# Exploring a nanobody interface with 6-carboxy-5,6,7,8-tetrahydropterin synthase

The target, 6-carboxy-5,6,7,8-tetrahydropterin synthase from Chlorobiales: MRKEPVKTELCLKFEFCASHSLSVREEPHEHLWRVSVSLSGEIQHGMIVNLPDVRQAFEAVLAPLRHSFLNENPILPSDAQATPTCETLSAFLFNAFDECLTKAFKPQNPTVQLGSVEVAICEPTGFEWGSVKRTRA

The starting binder, a nanobody: QVQLVESGGGLVQAGGTLKLSCAASGSTFNPSIMAWYRQAPGKQRELVASINKNGETYYADSVKGRFTISKDNAENTLYLRMNSLKPEDTAVYYCKAFASSGGRLHYYWGQGTQVTVSS

Backbone model:
Amino acid sequence: MRKEPVKTELCLKFEFCASHSLSVREEPHEHLWRVSVSLSGEIQHGMIVNLPDVRQAFEAVLAPLRHSFLNENPILPSDAQATPTCETLSAFLFNAFDECLTKAFKPQNPTVQLGSVEVAICEPTGFEWGSVKRTRA
Amino acid sequence: QVQLVESGGGLVQAGGTLKLSCAASGSTFNPSIMAWYRQAPGKQRELVASINKNGETYYADSVKGRFTISKDNAENTLYLRMNSLKPEDTAVYYCKAFASSGGRLHYYWGQGTQVTVSS
């Protein structure tokens, strides 16, 4: 009996602190943000991609966001600067990670593909208030 | 380092007008949000009015229609024009600013200016 193909995902998790403002009625405030990324691809030489390498590359995408005021962070597109939310950040990060993956990792493994990016907004204690997951259709 | 200095406070009779100024030092200071707060004796500090880079404004209900917040970006100066002043407007008025510096958000307070409205 033939078994269904097994799909393998590499899951990566990141955190960063950054501040935002959504209303002139309240002071800007800092949040903990969590980012979960899934990649898929065929296993080549025991891995989809080298985990330390892909972590380092994605950290380089996140580094300009750390400890910044998102509403005035020039790395973000204008819609994300205007409303820095889980929705706009997940859209930005999906595109940024997808571009990073295509340029730096697809030459070694053409089957590798970004599956999803999830952005969560958290209290300083780490309690997750909510999240948005952006998934490749 | 950024400093905020308020001026324009003083003694005024009820129904009178005052214009507060908050001057910011530093040629590269470009605040994202600036605000006026006030604190009456024995009371908590409260937000009076705020303005952001886009010119959007907020006013507390107690001052709406009487006070006007404005900003002169060329002079890095925040204003509060206070009309139809009442004794309950008596307080120390503070300027507050939120600005990015080195990519990080910073908060700045002025030292305050006294407004006293006599009946």
């Amino acid at each position: 009996m033939r078994k269904e193909p097994v799909k393998t995902e590499l899951c990566l998790k990141f955190e960063f602190c950054a501040s935002h403002s959504l209303s002139v009625r309240e002071e800007p405030h800092e949040h903990l943000w969590r980012v979960s990324v899934s990649l898929s691809g065929e296993i080549q030489h025991g891995m989809i991609v080298n985990l330390p390498d892909v972590r380092q590359a994605f950290e380089a995408v996140l580094a300009p966001l750390r400890h910044s005021f998102l509403n005035e962070n020039p790395i973000l597109p204008s819609d994300a600067q205007a409303t820095p939310t889980c929705e706009t950040l997940s859209a930005f990060l999906f595109n940024a990670f997808d571009e990073c993956l295509t340029k730096a990792f697809k030459p070694q493994n053409p089957t590798v593909q970004l599956g999803s990016v999830e952005v969560a907004i958290c209290e300083p204690t780490g309690f997750e208030w909510g999240s948005v997951k952006r998934t490749r259709a | 380092q950024v400093q905020l200095v308020e001026s324009g406070g003083g003694l005024v009779q009820a129904g009178g007008t005052l214009k507060l100024s908050c001057a910011a030092s530093g040629s590269t200071f470009n605040p994202s949000i600036m605000a006026w707060y006030r604190q009456a004796p024995g009371k908590q500090r409260e937000l009076v009015a705020s303005i952001n880079k886009n010119g959007e404004t907020y006013y507390a209900d107690s001052v709406k229609g009487r006070f006007t917040i404005s900003k002169d970006n060329a002079e890095n100066t925040l204003y509060l024009r206070m009309n139809s002043l009442k004794p309950e407007d008596t307080a120390v008025y503070y300027c507050k600013a939120f600005a990015s510096s080195g990519g990080r958000l910073h908060y700045y307070w002025g030292q305050g200016t006294q407004v006293t409205v006599s009946s």

The site consists mainly of two loop segments of the target, Val24 to Pro28 and His67 to Glu72. They offer both nonpolar surfaces (Val24, Pro28, Phe69) and acidic side chains (Glu27, Glu72). The binder meets them with its three variable loops, CDR1, CDR2 and CDR3, and with framework residue Tyr37. Numbering is sequential along each chain and follows no antibody scheme.

Every structure and outcome here is a computed prediction, and no binding has been measured. Each candidate is made from the working design, initially the starting binder, and replaces it only by scoring above it.

## Y58E/G103S

Problem: The binder's Tyr58, in CDR2, rests against target Val24 and Arg25. Its Gly103, in CDR3, makes a backbone-to-backbone hydrogen bond with target Phe69. What happens with glutamate and serine in their places?

Solution: The candidate scores far below the working design and cannot be placed reliably on the target. Glutamate may be a poor cover for valine, or serine may strain a backbone shape that glycine allows. Either substitution could be responsible.

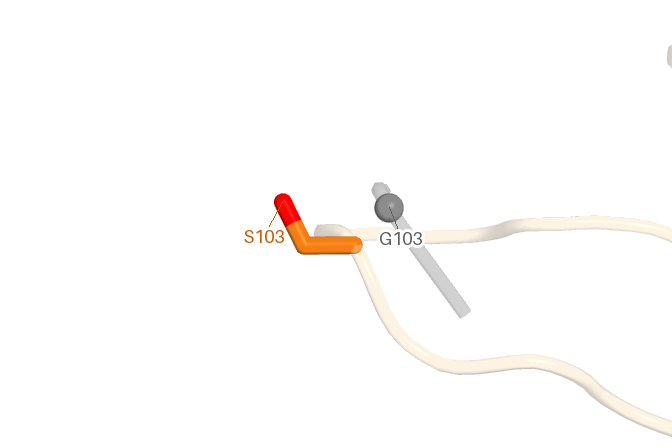
G103S, with no target residue near enough to draw; close-ups show the old side chain in gray, the new one in orange and target residues in blue. Dashes in these pictures mark polar contacts in a single prediction; a bond that most other predictions lack is treated as absent in the text.

## L105W

Problem: Leu105 in CDR3 touches both Pro28 and Phe69 of the target. How does the larger tryptophan compare?

Solution: The calculation strongly disfavors it and gives no dependable binding geometry. Leucine bridges the two target segments, and a rigid double ring probably does not fit the same space.

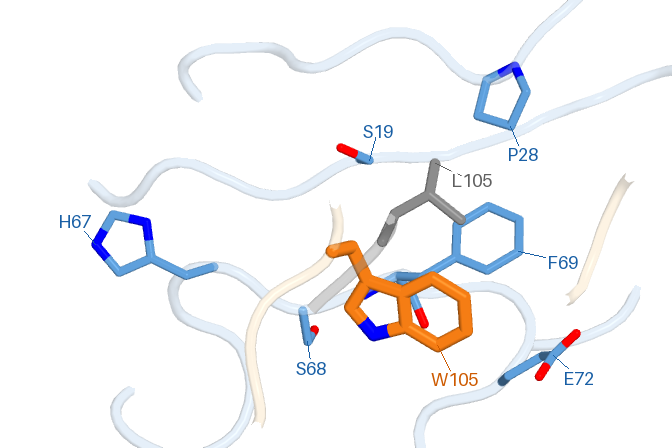
L105W, with target residues including Pro28 and Phe69.

## T57I/S100T

Problem: Thr57 in CDR2 only grazes target Val24, while Ser100 in CDR3 hydrogen-bonds to target Glu72. What do isoleucine and threonine do here?

Solution: This candidate scores far above the working design and takes its place. Ile57 still only grazes Val24. Thr100 keeps the hydrogen bond and also presses against target Phe69 and Glu72. Adding a methyl group while keeping the hydroxyl is a plausible benefit, but the pair leaves each substitution's share unknown.

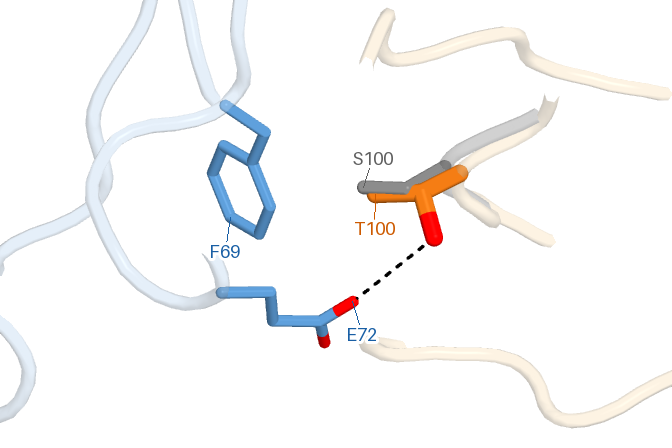
S100T, with target Phe69 and Glu72.

## K96H

Problem: Lys96 in CDR3 lies against target Glu27 and forms a salt bridge with it. How does histidine fare in this position?

Solution: It is heavily disfavored, and the binder's placement becomes uncertain. Histidine is shorter than lysine and mostly uncharged at neutral pH, so it probably cannot maintain the salt bridge.

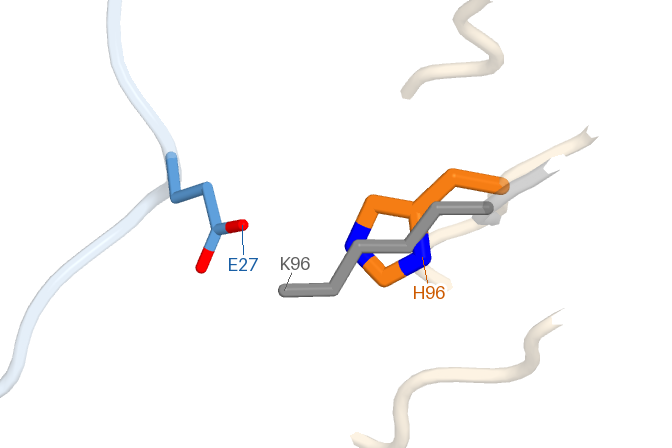
K96H, with target Glu27.

## R104P

Problem: Arg104 in CDR3 leans on target His67. What is the effect of proline?

Solution: The candidate scores below the working design. Pro104 hardly reaches His67, and the binder's Thr100 loses its hydrogen bond to target Glu72. The long arginine side chain may help hold CDR3 in position, so replacing it could disturb a bond several residues away.

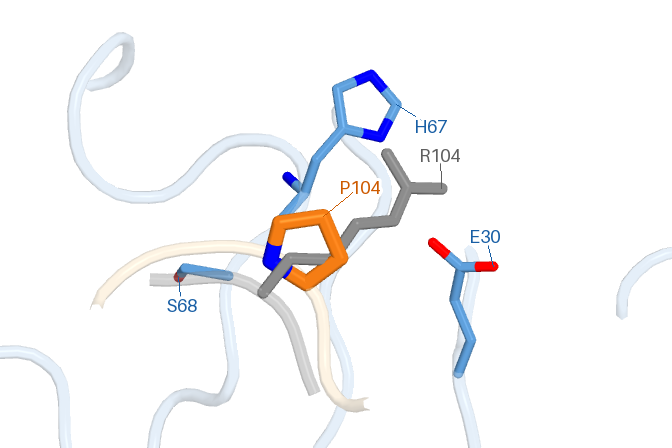
R104P, with target Glu30, His67 and Ser68.

## E56S/R104A

Problem: Glu56 in CDR2 contacts target Val24, and Arg104 in CDR3 contacts target His67. What follows when they shrink to serine and alanine?

Solution: The calculation disfavors the pair. Ser56 only brushes Val24, Ala104 only brushes target His67 and Ser68, and the bond from binder Thr100 to target Glu72 again disappears. The resemblance to R104P suggests that arginine's reach matters, although E56S may also contribute.

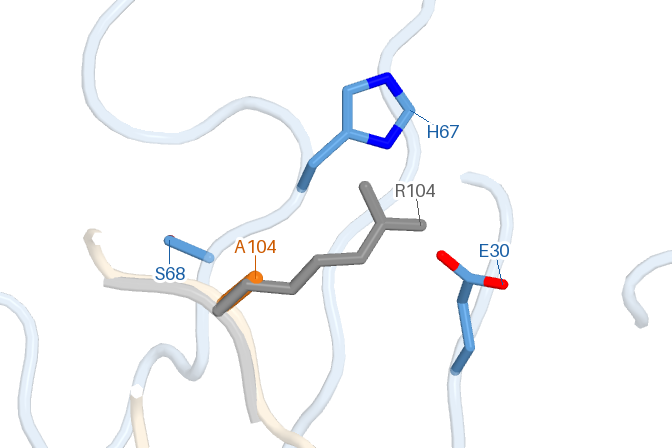
R104A, with target Glu30, His67 and Ser68.

## T100I

Problem: Thr100 in CDR3 touches target Phe69 and Glu72 and hydrogen-bonds to the latter. How does isoleucine, also branched but wholly nonpolar, compare?

Solution: It scores far below the working design. Ile100 touches both residues but has no hydroxyl to offer Glu72, and the backbone bond between binder Gly103 and target Phe69 is lost too. The hydroxyl likely helps anchor this part of the loop.

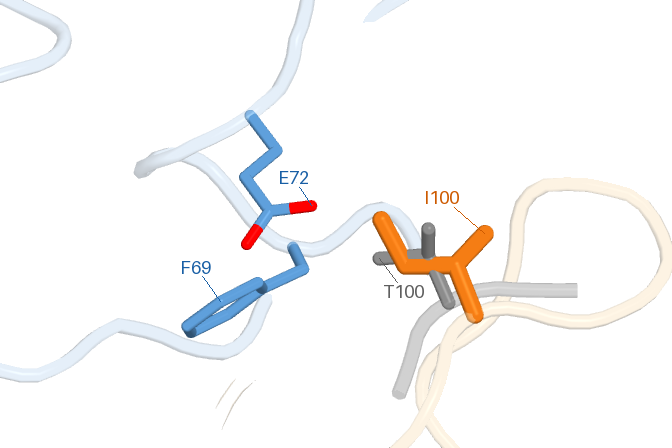
T100I, with target Phe69 and Glu72.

## L105K

Problem: Leu105 in CDR3 spans target Pro28 and Phe69. What does the flexible, charged lysine do there?

Solution: The calculation strongly disfavors it, and no trustworthy complex emerges. A charge is probably costly against these nonpolar rings. Together with L105W, this suggests that the position needs both nonpolar character and moderate size.

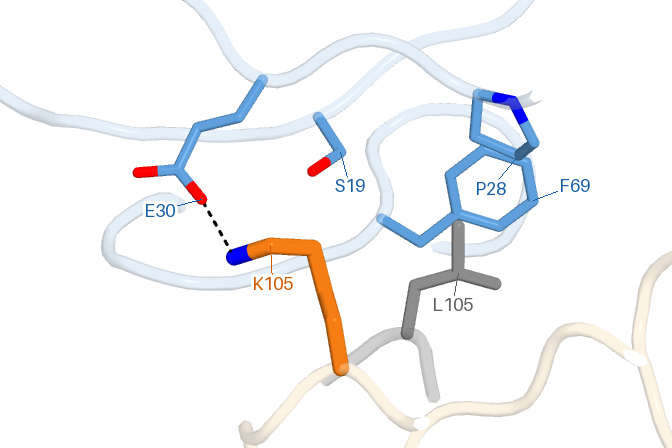
L105K, with target residues including Pro28 and Phe69.

## S32P

Problem: Ser32 in CDR1 touches target Phe69 and hydrogen-bonds to target Glu72. What changes with proline?

Solution: This candidate scores below the working design. Pro32 touches both residues but cannot donate a hydrogen bond. It seems to give up that bond for little new contact, and its ring may also constrain the loop.

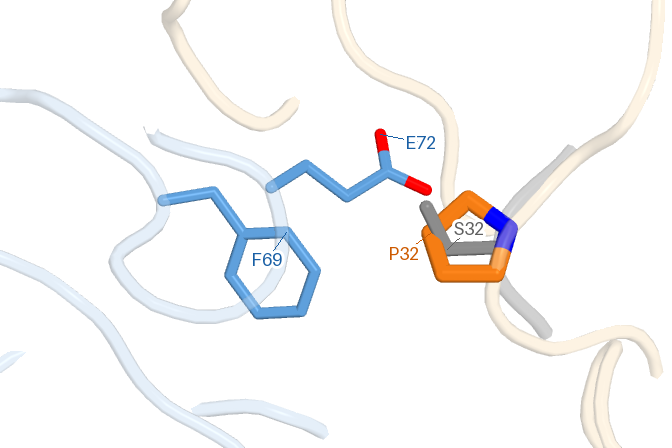
S32P, with target Phe69 and Glu72.

## S32Y

Problem: The same Ser32, with its contact to target Phe69 and its bond to target Glu72, now becomes tyrosine. How does the calculation respond?

Solution: It favors the substitution, which joins the working design. Tyr32 lies against target Phe69, Asn71 and Glu72, and hydrogen-bonds to Asn71 instead of Glu72. The binder's Thr100 loses contact with Phe69. Unlike proline, tyrosine appears to repay the lost bond with a broader surface and a new polar partner.

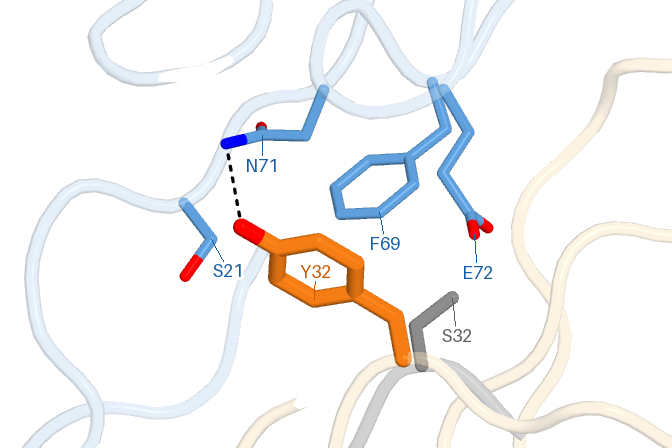
S32Y, with target Ser21, Phe69, Asn71 and Glu72.

## E56F/K96N

Problem: Glu56 in CDR2 sits against target Val24, and Lys96 in CDR3 pairs with target Glu27. What comes of phenylalanine and asparagine at these positions?

Solution: The pair scores far below the working design, with no reliable placement. Neutral asparagine cannot form a salt bridge, which would fit the K96H result. The effect of Phe56 cannot be separated out.

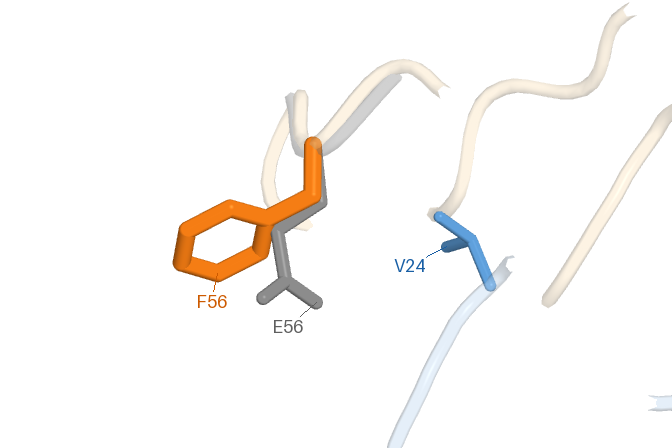
E56F, with the variant laid onto the earlier design's pose and target Val24 drawn.

## N52I

Problem: Asn52 in CDR2 contacts target Val24. How does isoleucine do beside this nonpolar neighbor?

Solution: It is strongly disfavored by the calculation, which cannot settle on a bound arrangement. The original contact does not explain why. Isoleucine's branching may crowd the site, or asparagine's amide may support the shape of CDR2.

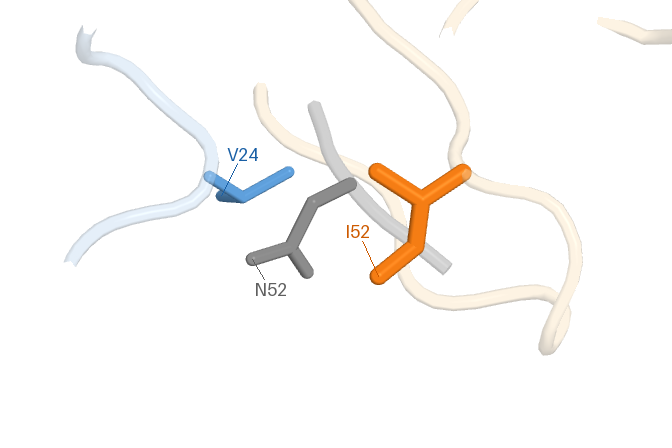
N52I, with target Val24.

## S50Q/R104E

Problem: Ser50 in CDR2 hydrogen-bonds to the backbone of target Val24, and Arg104 in CDR3 rests on target His67. What happens with glutamine and glutamate?

Solution: The candidate scores far below the working design and has no credible docked position. Glutamine may be too long for serine's close backbone bond, while glutamate shortens position 104 and reverses its charge near an acidic site. Either change could account for the result.

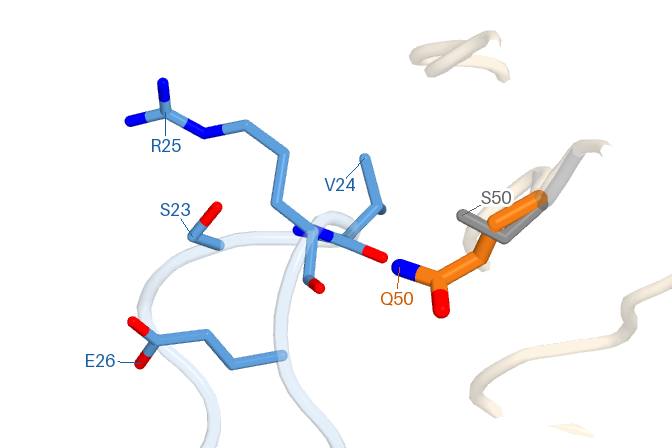
S50Q, with the variant laid onto the earlier design's pose and target Ser23, Val24, Arg25 and Glu26 drawn.

## Y32S/E56N

Problem: Tyr32 in CDR1 covers target Phe69, Asn71 and Glu72 and bonds to Asn71, while Glu56 in CDR2 touches target Val24. How do serine and asparagine compare?

Solution: The calculation disfavors them. Ser32 recovers its bond to Glu72 but lacks tyrosine's wider contacts, although binder Thr100 moves back against Phe69 and Glu72. Asn56 still touches Val24. The result agrees with the earlier preference for Tyr32, but E56N may share the cost.

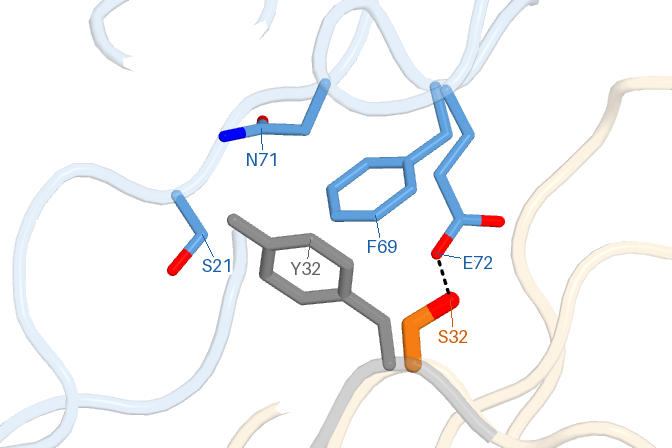
Y32S, with target Ser21, Phe69, Asn71 and Glu72.

## I33Y

Problem: Ile33 in CDR1 touches target Pro28. What does tyrosine make of this position?

Solution: The candidate scores above the working design and succeeds it. Tyr33 lies along target Val24, Glu26, Glu27 and Pro28 and hydrogen-bonds to the Val24 backbone. Nearby, binder Lys96 settles against Glu27, and binder Tyr32 gains contact with target Ser21 while losing its bond to target Asn71. A ring that covers the loop and carries a hydroxyl to its backbone probably explains the gain.

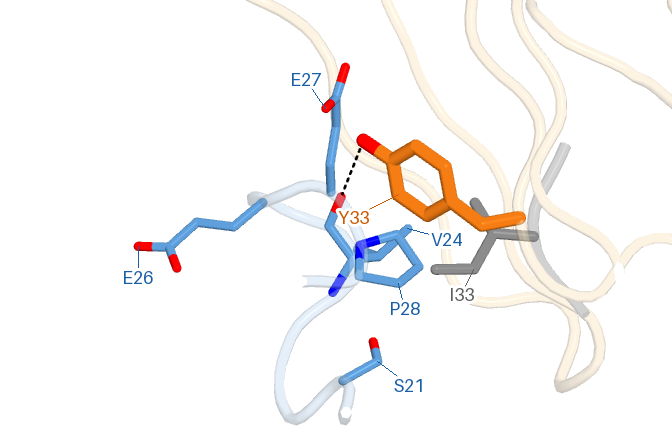
I33Y, with target Ser21, Val24, Glu26, Glu27 and Pro28.

## E56N

Problem: Glu56 in CDR2 still contacts target Val24. What does the shorter, neutral asparagine do as a lone substitution?

Solution: It scores far below the working design. Asn56 keeps the Val24 contact, and the visible loss is elsewhere, between binder Tyr32 and target Ser21. So small a change in contacts does not explain the size of the drop.

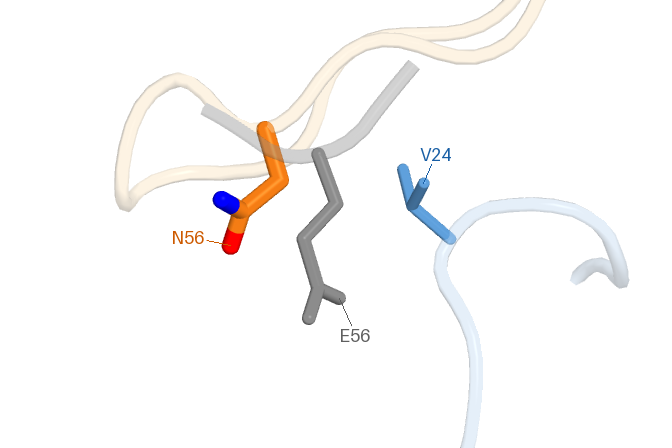
E56N, with target Val24.

## Y33R

Problem: Tyr33 in CDR1 covers target Val24, Glu26, Glu27 and Pro28 and bonds to the Val24 backbone. How does arginine fare along this acidic stretch?

Solution: It is disfavored by the calculation. Arg33 keeps the backbone bond but otherwise rests only against Glu27, without forming a salt bridge. Tyrosine's advantage over both arginine and isoleucine therefore seems to involve broad coverage of the loop.

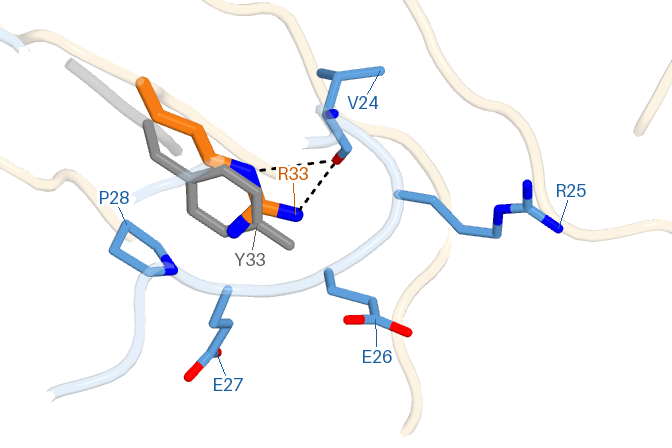
Y33R, with target Val24, Arg25, Glu26, Glu27 and Pro28.

## K96Y

Problem: Lys96 in CDR3 lies against target Glu27 and forms a salt bridge with it. What is the effect of tyrosine?

Solution: The candidate scores far below the working design, and its position on the target is unresolved. Tyrosine can donate a hydrogen bond but, like histidine and asparagine, lacks lysine's dependable positive charge. Loss of the salt bridge is the likely common cause.

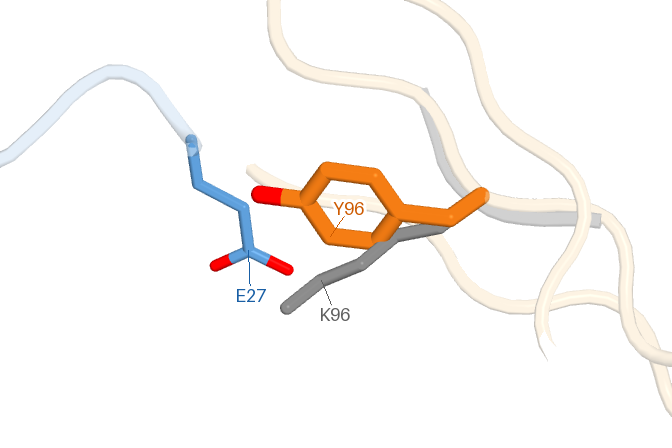
K96Y, with the variant laid onto the earlier design's pose and target Glu27 drawn.

## The resulting design

The best design overall carries S32Y/I33Y/T57I/S100T: QVQLVESGGGLVQAGGTLKLSCAASGSTFNPYYMAWYRQAPGKQRELVASINKNGEIYYADSVKGRFTISKDNAENTLYLRMNSLKPEDTAVYYCKAFATSGGRLHYYWGQGTQVTVSS

It scores far above the starting binder, and its interface is predicted with confidence.

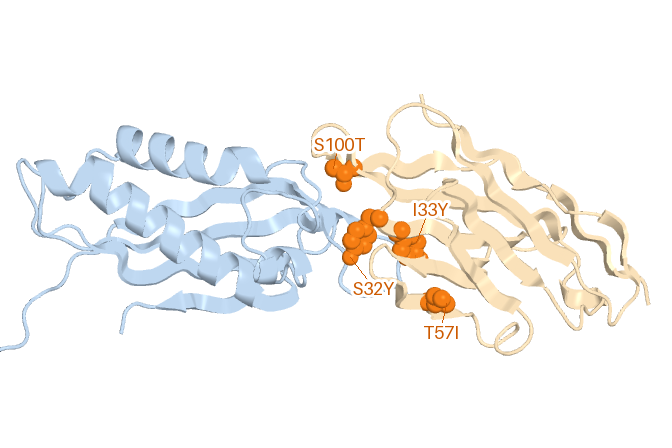
The whole final complex, with the target in pale blue, the binder in pale orange and the side chains that differ from the start as orange spheres.

## What this target wants from a binder

Along the target's Val24 to Pro28 loop, the predictions favor tyrosine at binder position 33, for broad coverage and a backbone hydrogen bond, and lysine at 96, for the salt bridge to target Glu27. Binder Tyr37 also bonds to Glu27, and Phe98 covers Glu27 and Pro28, though neither was varied. Around target Val24, the predictions favor keeping binder Asn52 and Glu56, for reasons the contacts leave unclear. Binder Ser50 and Tyr58 also engage Val24, but the evidence for them, as for Ile57, comes only from paired substitutions.

Along the target's His67 to Glu72 segment, the predictions favor tyrosine at binder position 32, a small hydroxyl-bearing residue such as threonine at 100 for target Glu72, and the long arginine at 104 for target His67. Binder Gly103 supplies a backbone bond to target Phe69, and the unvaried Lys53 forms a salt bridge with Glu72. Between the two segments, a medium-sized nonpolar leucine is favored at binder position 105.

The predictions argue against removing the charge at binder position 96 or the hydroxyl at 100, placing bulk or charge at 105, and putting proline at 32 or 104. They also warn against choosing by neighbor alone, as with isoleucine at 52 beside a valine or arginine at 33 beside glutamates. They favor widening contact with the target's loops while preserving the polar anchors in CDR3.